# A minibinder against a bacterial molybdenum cofactor biosynthesis protein

A tryptophan on a β-strand is the largest side chain in this site on the target, a bacterial molybdenum cofactor biosynthesis protein. It shares the surface with valines, leucines, a loop asparagine and several charged residues.

Target sequence: MNTLEIEWRHLEKDGSTCIRCTDTGQALNEVVAKLAEECRPHGWEIKYKETKLTEEDITESNMILFNGVPIESVIPEAKASESHCESCCEITGEPTTSCRTLEIKDQLYEGIPASIVREAICELAQCCK

Starting minibinder, 65 residues: QFHFLDEEVEREIYRLAEGLSEEEKRKLMKQLFKHAKHLKNKKQLIRFVKIFVIIFRRRRRRRKQ

Modelled complex:
Amino acid sequence: MNTLEIEWRHLEKDGSTCIRCTDTGQALNEVVAKLAEECRPHGWEIKYKETKLTEEDITESNMILFNGVPIESVIPEAKASESHCESCCEITGEPTTSCRTLEIKDQLYEGIPASIVREAICELAQCCK
Amino acid sequence: QFHFLDEEVEREIYRLAEGLSEEEKRKLMKQLFKHAKHLKNKKQLIRFVKIFVIIFRRRRRRRKQ
């Protein structure tokens, strides 16, 4: 049995997180719930954890790690980037806060959609035939 | 950098990486340095390396199709 530990690192302050993090968190909850049962017969156990970050670690906010490997290393032609994040500014109190984005070819994703999270898990665990 | 490295861990990493090309080994080392702060113990390090071995094998299969 192999273990795929999915870690989502996100900024949280006083119970609040930014819009792109909220979207990513919803996508993760959906995909993990569906794939946990699908991957077990293929010899993969999926575990999921959140790591709540403070403002000091804002540059790591919205990271998804697969046994420590970031999603942009798993998905072909993906890279990490940054863009202005208004909802992050509300949390940090800084008017010019940028947060992580995921760029795949010519597509830019501020909130990481469920389809991309699913693709990453399928690439690693071979459970999505 | 990794205080938990010993001969057993190094041997396991070498074994896992044995089938990788020199270019793939170089890419793996670059990723290890880039993401070292997220790896706190030998179990996490071994799991990290195993993920990259999977990634490289999947990419090889795509090129051959």

All structures and binding effects here are model predictions, so experiments might show something different.

The starting binder leans mainly on helix 3. Its Phe48, Ile51, Phe52, Ile54 and Ile55 cover a patch that includes target Trp44, Val69, Val74 and Leu124, with binder arginines on either side. Helix 2 reaches target Glu60, Pro70 and Ser73. Each variant is made from the parent, meaning the best design so far, and is compared with it.

## The C-terminal half of helix 3

Mutating Ile55 to Val and Arg61 to His leaves predicted affinity about level with the parent's. Binder Ile55 rests against target Val74 and Leu124, while valine, a carbon shorter, reaches only Val74. Position 61 has no lasting contact with the target as either residue, and binder Gln31 loses its hydrogen bond to target Ser73. These losses appear tolerable, but the parent stays as it is.

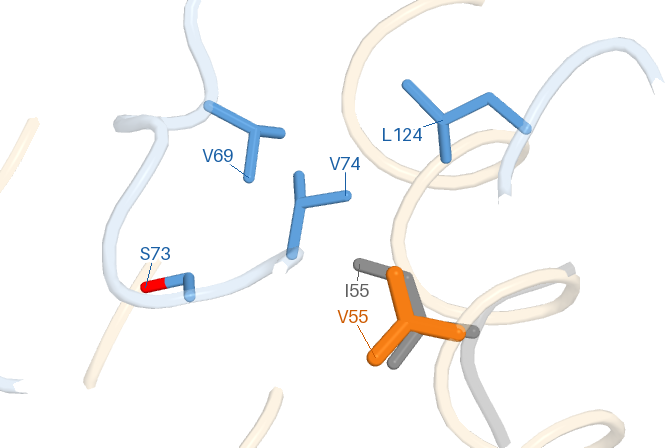
Binder Ile55 to Val beside target Val69, Ser73, Val74 and Leu124, with the old side chain gray, the new one orange and target residues blue. Only one of the repeated predictions is pictured each time, with dashes for its possible hydrogen bonds; the text follows the consensus of the predictions, so the two can differ.

With Arg47 to Leu and Arg62 to Trp, the binder is predicted to hold the target far less avidly. Binder Arg47 lies across target Thr3 and Asn67, and leucine keeps only Asn67. Binder Arg62 forms a salt bridge with target Glu123, whereas tryptophan finds no stable partner. The Gln31 hydrogen bond also goes, and binder Lys43 comes near the similarly charged target Lys47. Either mutation could account for the drop, and neither is kept.

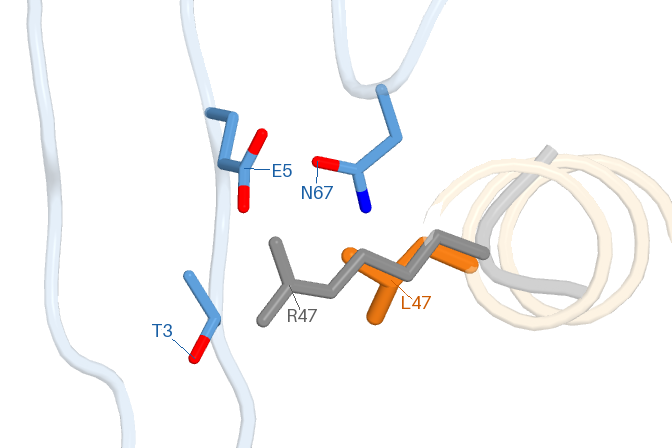
Binder Arg47 to Leu, with target Thr3, Glu5 and Asn67.

## Helices 1 and 2, outside the contact face

The predicted effect of Val9 to Leu and Lys27 to Glu is stronger binding. Neither binder position has a steady contact with the target, before or after. Elsewhere, binder Arg47 gains a hydrogen bond to target Thr3, while Gln31 loses its bond to target Ser73 and Ile55 moves off target Leu124. These contacts do not readily explain the gain, which may arise within the binder's own fold. Both mutations carry forward in the new parent.

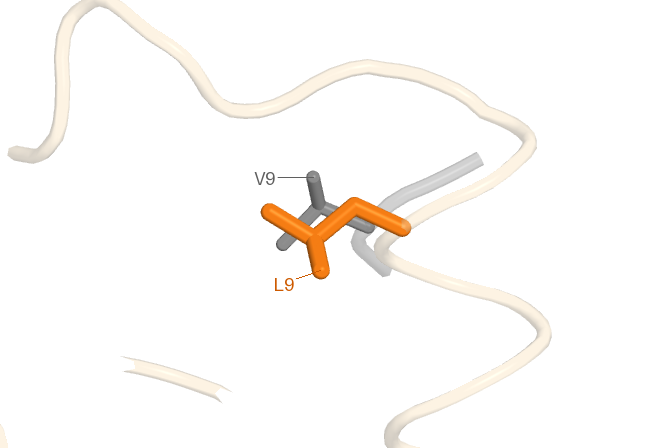
Binder Val9 to Leu, with no target residue near enough to draw.

## Helix 3 beside the target's strands and loop

Computationally, the binder carrying Arg47 to Leu alone compares unfavorably with the parent. Leucine still touches target Asn67 but gives up both the packing and the hydrogen bond at target Thr3, and binder Lys43 again approaches target Lys47. This isolates a cost at position 47 and suggests that a long side chain with a polar tip suits this polar surface better than a short, greasy one. Arg47 stays.

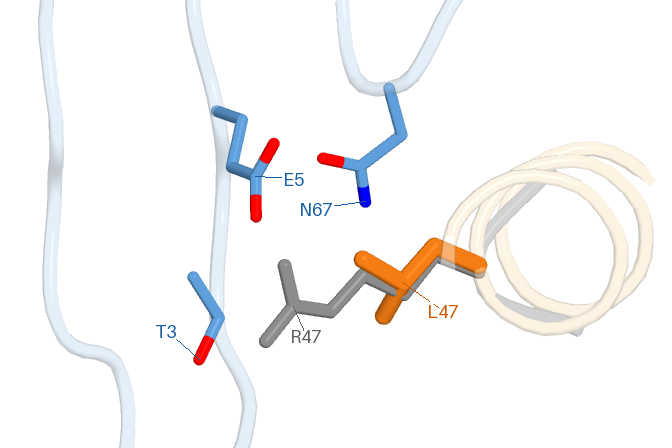
Binder Arg47 to Leu next to target Thr3, Glu5 and Asn67.

In the variant with Arg47 to Ile and Phe52 to Gln, predicted recognition of the target is far poorer. In the parent, Arg47 meets target Thr3 and Asn67, and Phe52 covers target Val69 and Ser73. The variant cannot be placed reliably on the target, so its contacts are unknown. Shortening the arginine while making the hydrophobic face more polar is a plausible cause. Both mutations are dropped.

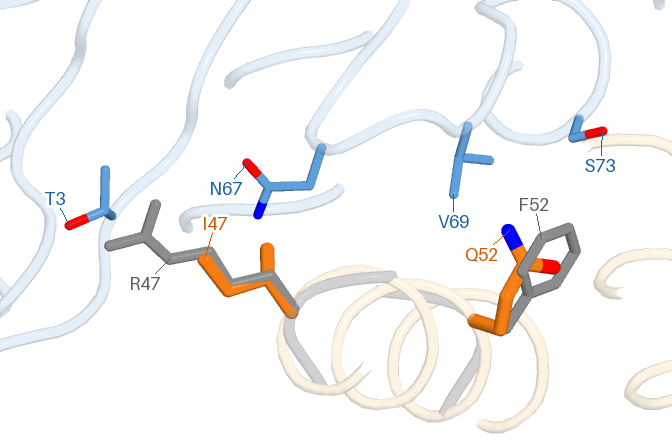
Binder Arg47 to Ile and Phe52 to Gln, laid onto the parent's pose, with target Thr3, Asn67, Val69 and Ser73.

Against the parent, Lys43 to Arg is predicted to leave binding essentially unchanged. Neither side chain at this helix 3 position settles on the target, and the positive charge is conserved. Binder Arg47 loses its hydrogen bond to target Thr3 at no evident cost, which suggests that the value of Arg47 does not rest on that bond alone. The parent keeps Lys43.

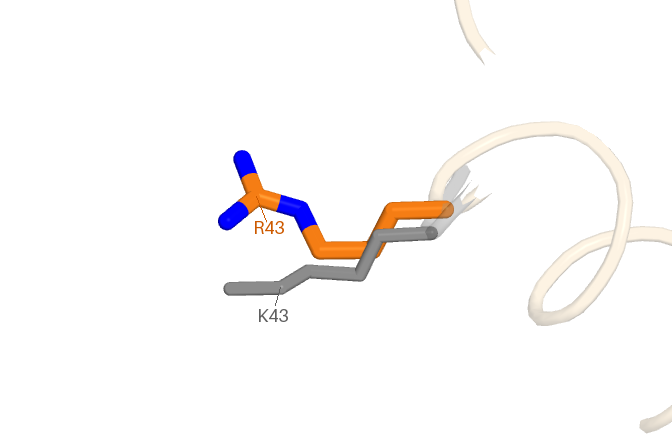
Binder Lys43 to Arg, with no target residue close enough to show.

## Helix 3 along the hydrophobic patch and Glu123

With Phe48 to Pro and Arg62 to Val, predicted affinity is greatly diminished. Proline still sits against target Gly68 and Val69, as the phenylalanine does, but it offers less surface and lacks the backbone NH that a helix uses for hydrogen bonding. Valine loses the salt bridge to target Glu123 and the packing on target Pro76 that Arg62 has in this parent.

Binder Arg47 also shifts from target Thr3 to bond with target Glu5 and Asn67, and Ile55 regains target Leu124. Those gains evidently do not compensate. Helix strain and the lost charge may both contribute, and the variant is set aside.

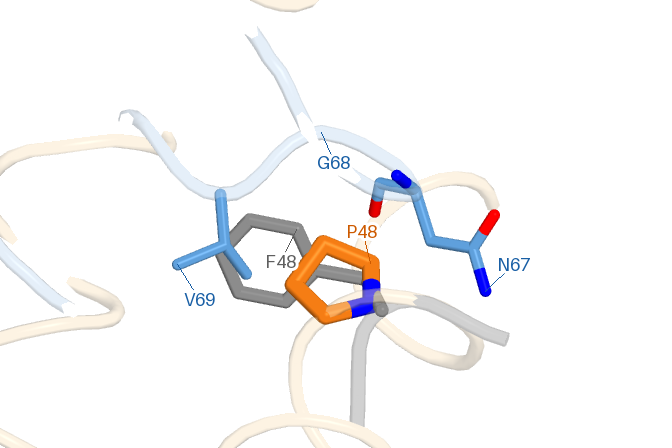
Binder Phe48 to Pro against target Asn67, Gly68 and Val69.

With Arg62 to Gln alone, the binder is expected to bind less avidly. Arginine lies on target Pro76 and pairs with target Glu123, while glutamine only grazes them. Glutamine is polar and comfortable in a helix, so the loss probably reflects its shorter reach and missing charge. That fits the absence of contacts with tryptophan and valine here. Arg62 stays.

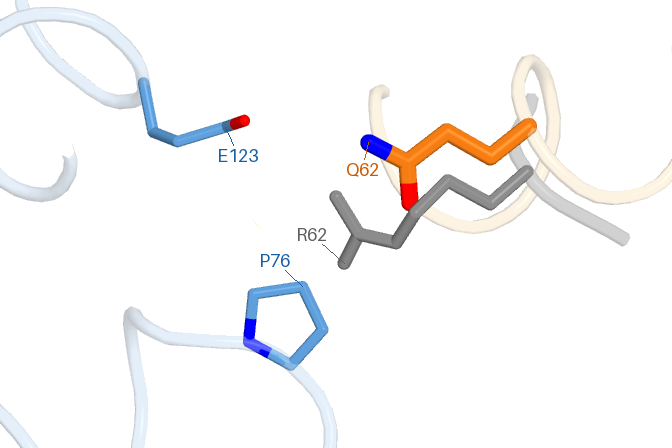
Binder Arg62 to Gln, with target Pro76 and Glu123.

The modelled effect of Ile51 to Thr is that binding gets stronger. Isoleucine presses against target Asn67, Val69 and Leu124. Threonine keeps the two hydrophobic partners and forms a hydrogen bond to Asn67, so its methyl and hydroxyl groups seem to suit this border between nonpolar and polar surface. Binder His38 also settles onto target Arg9 and Leu65, which may help, although binder Arg47 now lies near the positive target Lys47. Thr51 joins the parent.

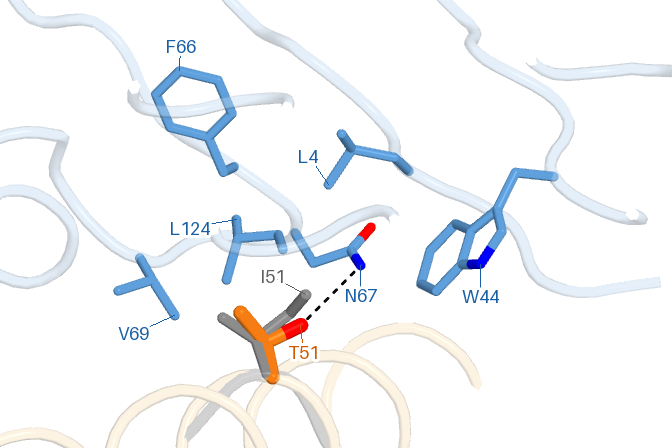
Binder Ile51 to Thr among target Leu4, Trp44, Phe66, Asn67, Val69 and Leu124.

Computationally, the binder carrying Leu39 to Phe and Arg58 to Lys binds less well than the parent. Leu39, in a binder loop, brushes target Asn67 and Gly68, and phenylalanine holds no contact there. Lys58 still lies against target Glu123 but lacks the salt bridge that Arg58 makes in this parent. Arginine's longer, forked tip may meet the carboxylate more easily, though the loop mutation could share the blame. Neither is kept.

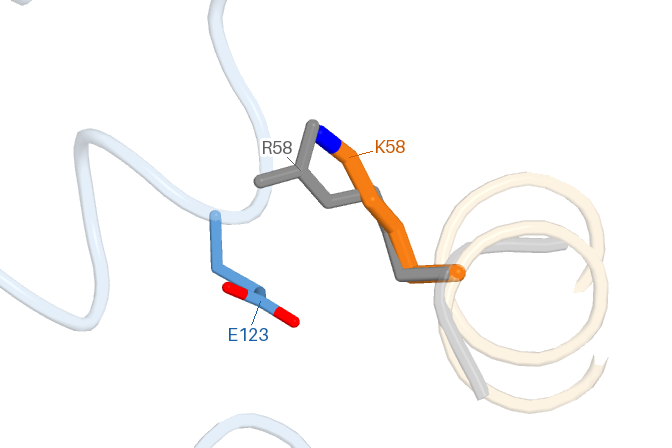
Binder Arg58 to Lys beside target Glu123.

In the variant with His35 to Tyr and Phe52 to Leu, predicted recognition roughly equals the parent's. Tyrosine rests on target Pro70 just as histidine does. Leucine keeps target Val69 but not Ser73, which regains its hydrogen bond from binder Gln31. An aromatic ring seems dispensable at position 52, although the two mutations could be offsetting each other. The parent is unchanged.

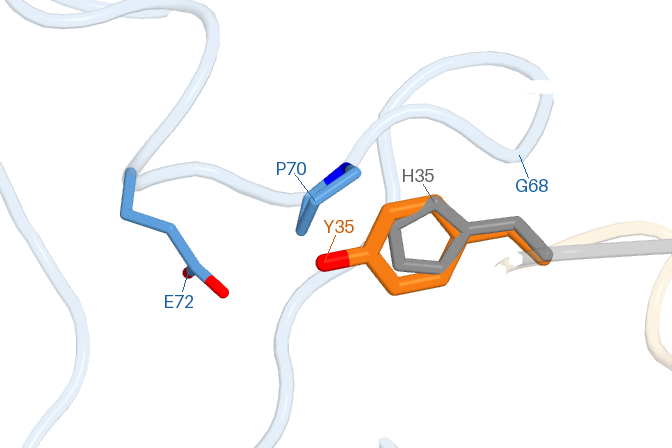
Binder His35 to Tyr near target Gly68, Pro70 and Glu72.

Against the parent, Thr51 to Asp with Arg59 to Tyr is predicted to make a far poorer binder. The parent's Thr51 bonds to target Asn67 beside Val69 and Leu124, and its Arg59 bonds to the backbone of target Ser73. No trustworthy arrangement emerges for the variant, so there are no new contacts to compare. Burying a carboxylate by hydrophobic residues is probably costly, and removing Arg59 may be too. Neither mutation carries forward.

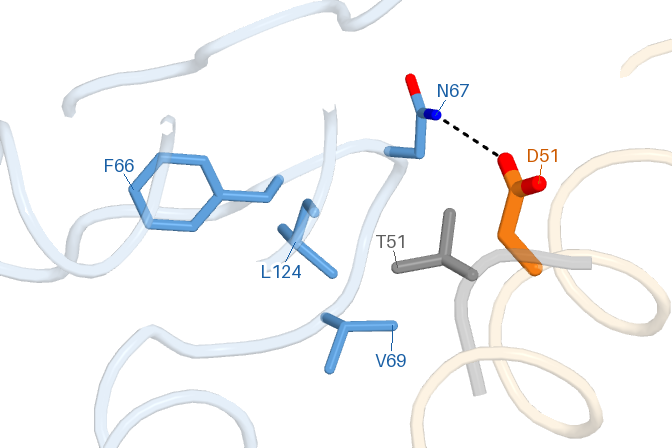
Binder Thr51 to Asp, with target Phe66, Asn67, Val69 and Leu124.

For Arg47 to Ile with Ile55 to Leu, computed affinity falls far below the parent's. Ile47 keeps target Asn67 and loses Thr3, while Leu55 touches target Val74 and Leu124, as Ile55 does in this parent. Binder Thr51 adds packing on target Asn67, and Arg58 adds a hydrogen bond to the backbone of target Glu123. The lost Thr3 contact echoes the leucine variants at position 47, but the contacts hardly explain so large a drop, and a poorer fit at position 55 remains possible. Both mutations are discarded.

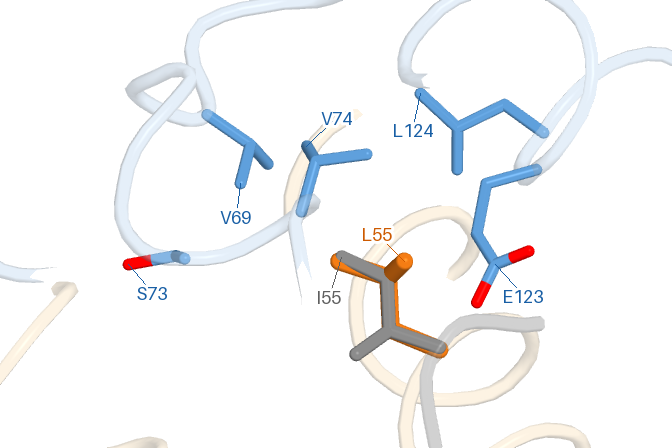
Binder Ile55 to Leu among target Val69, Ser73, Val74, Glu123 and Leu124.

## Where helices 2 and 3 flank the target's loop

With Leu39 to Thr and Arg47 to Glu, the binder is predicted to bind less avidly. Thr39 loses the leucine's light touch on target Asn67 and Gly68. Glu47 removes the like-charge pairing with target Lys47, yet it keeps only Asn67 and loses Thr3. On helix 2, His35 slides from target Pro70 to Gly68, Lys37 loses its salt bridge to target Glu60, and His38 leaves target Arg9. Any relief from repulsion appears outweighed by these losses, and the parent stands.

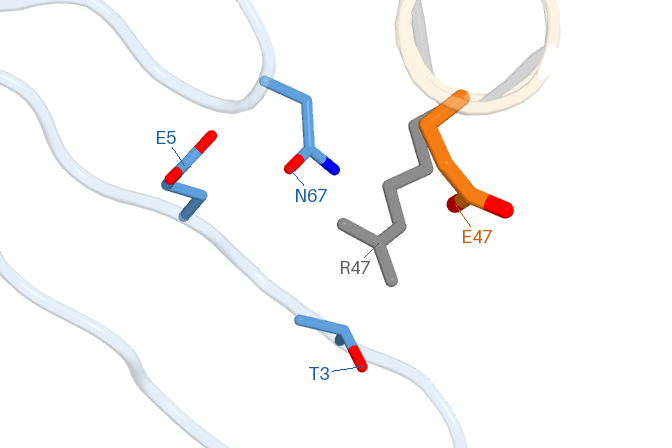
Binder Arg47 to Glu, with target Thr3, Glu5 and Asn67.

The expected effect of His35 to Asn and His38 to Tyr is stronger binding. Asn35 keeps the contact with target Pro70. Tyr38 retains the histidine's partners, target Arg9 and Leu65, extends to target Met63 and Glu60, and forms a hydrogen bond with Glu60. A larger ring tipped with a hydroxyl suits such a mixed surface, so Tyr38 is the likelier source of the gain, though no variant isolates it. Both mutations enter the parent.

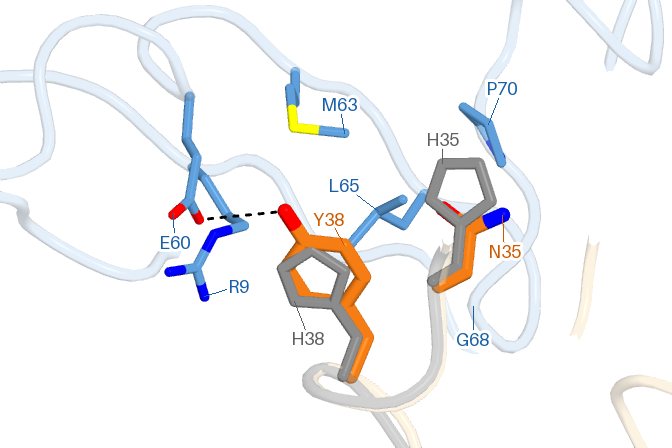
Binder His38 to Tyr and His35 to Asn, with target Arg9, Glu60, Met63, Leu65, Gly68 and Pro70.

Computationally, the binder carrying Phe52 to Met binds comparably to the parent. Like leucine earlier, methionine keeps target Val69 and gives up Ser73. Nonpolar cover for Val69 therefore seems to be the main job of this position, which is also consistent with the poor showing of the variant containing glutamine. Phe52 stays.

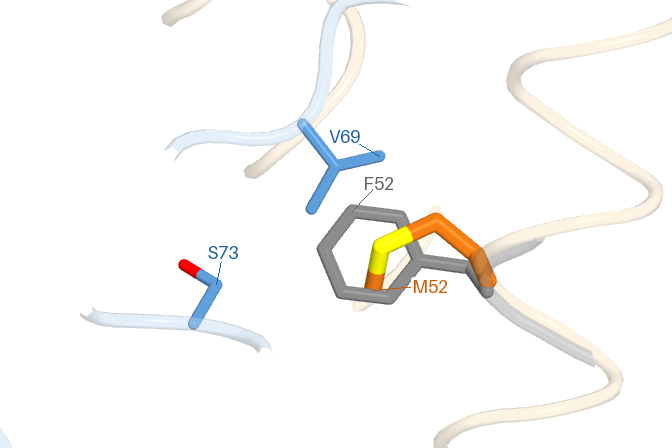
Binder Phe52 to Met beside target Val69 and Ser73.

## The whole interface

The best design overall carries Val9 to Leu, Lys27 to Glu, His35 to Asn, His38 to Tyr and Ile51 to Thr. It is predicted to bind far better than the starting design, and its interface is modelled with confidence.

Final sequence: QFHFLDEELEREIYRLAEGLSEEEKRELMKQLFKNAKYLKNKKQLIRFVKTFVIIFRRRRRRRKQ

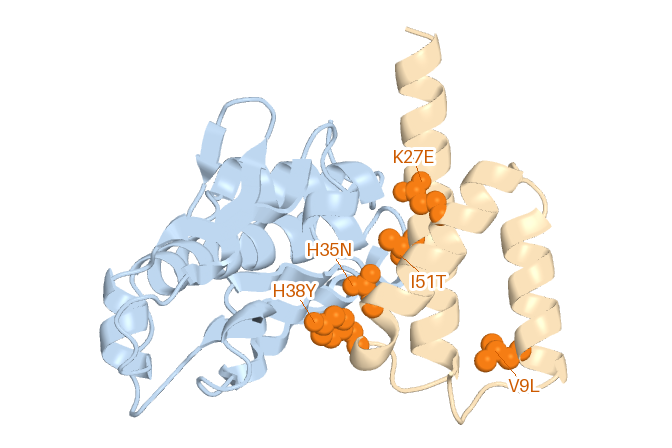
The final complex, with the target pale blue, the binder pale orange and side chains that differ from the start as orange spheres.

The predictions favor a hydrophobic center on helix 3, with binder Phe48 and Phe52 over target Val69, Ile54 on target Trp44 and Leu124, and Ile55 on target Val74 and Leu124. Position 52 tolerates methionine. Leucine there and valine at 55 also pass, each alongside another mutation. Where the surface turns polar, the favored side chains both pack and hydrogen bond: Thr51 at target Asn67, and Tyr38, introduced with Asn35, at target Glu60, which also pairs with binder Lys37.

Around that center, the predictions favor long, positive side chains. The evidence is clearest for binder Arg47 across target Thr3 and Asn67 and for Arg62 at target Glu123, while support for Arg58 and Arg59 comes only from paired mutations. They argue against shortening these arginines, even Arg47 with a target lysine nearby. Less directly, they also argue against proline at 48, aspartate at 51 and glutamine at 52.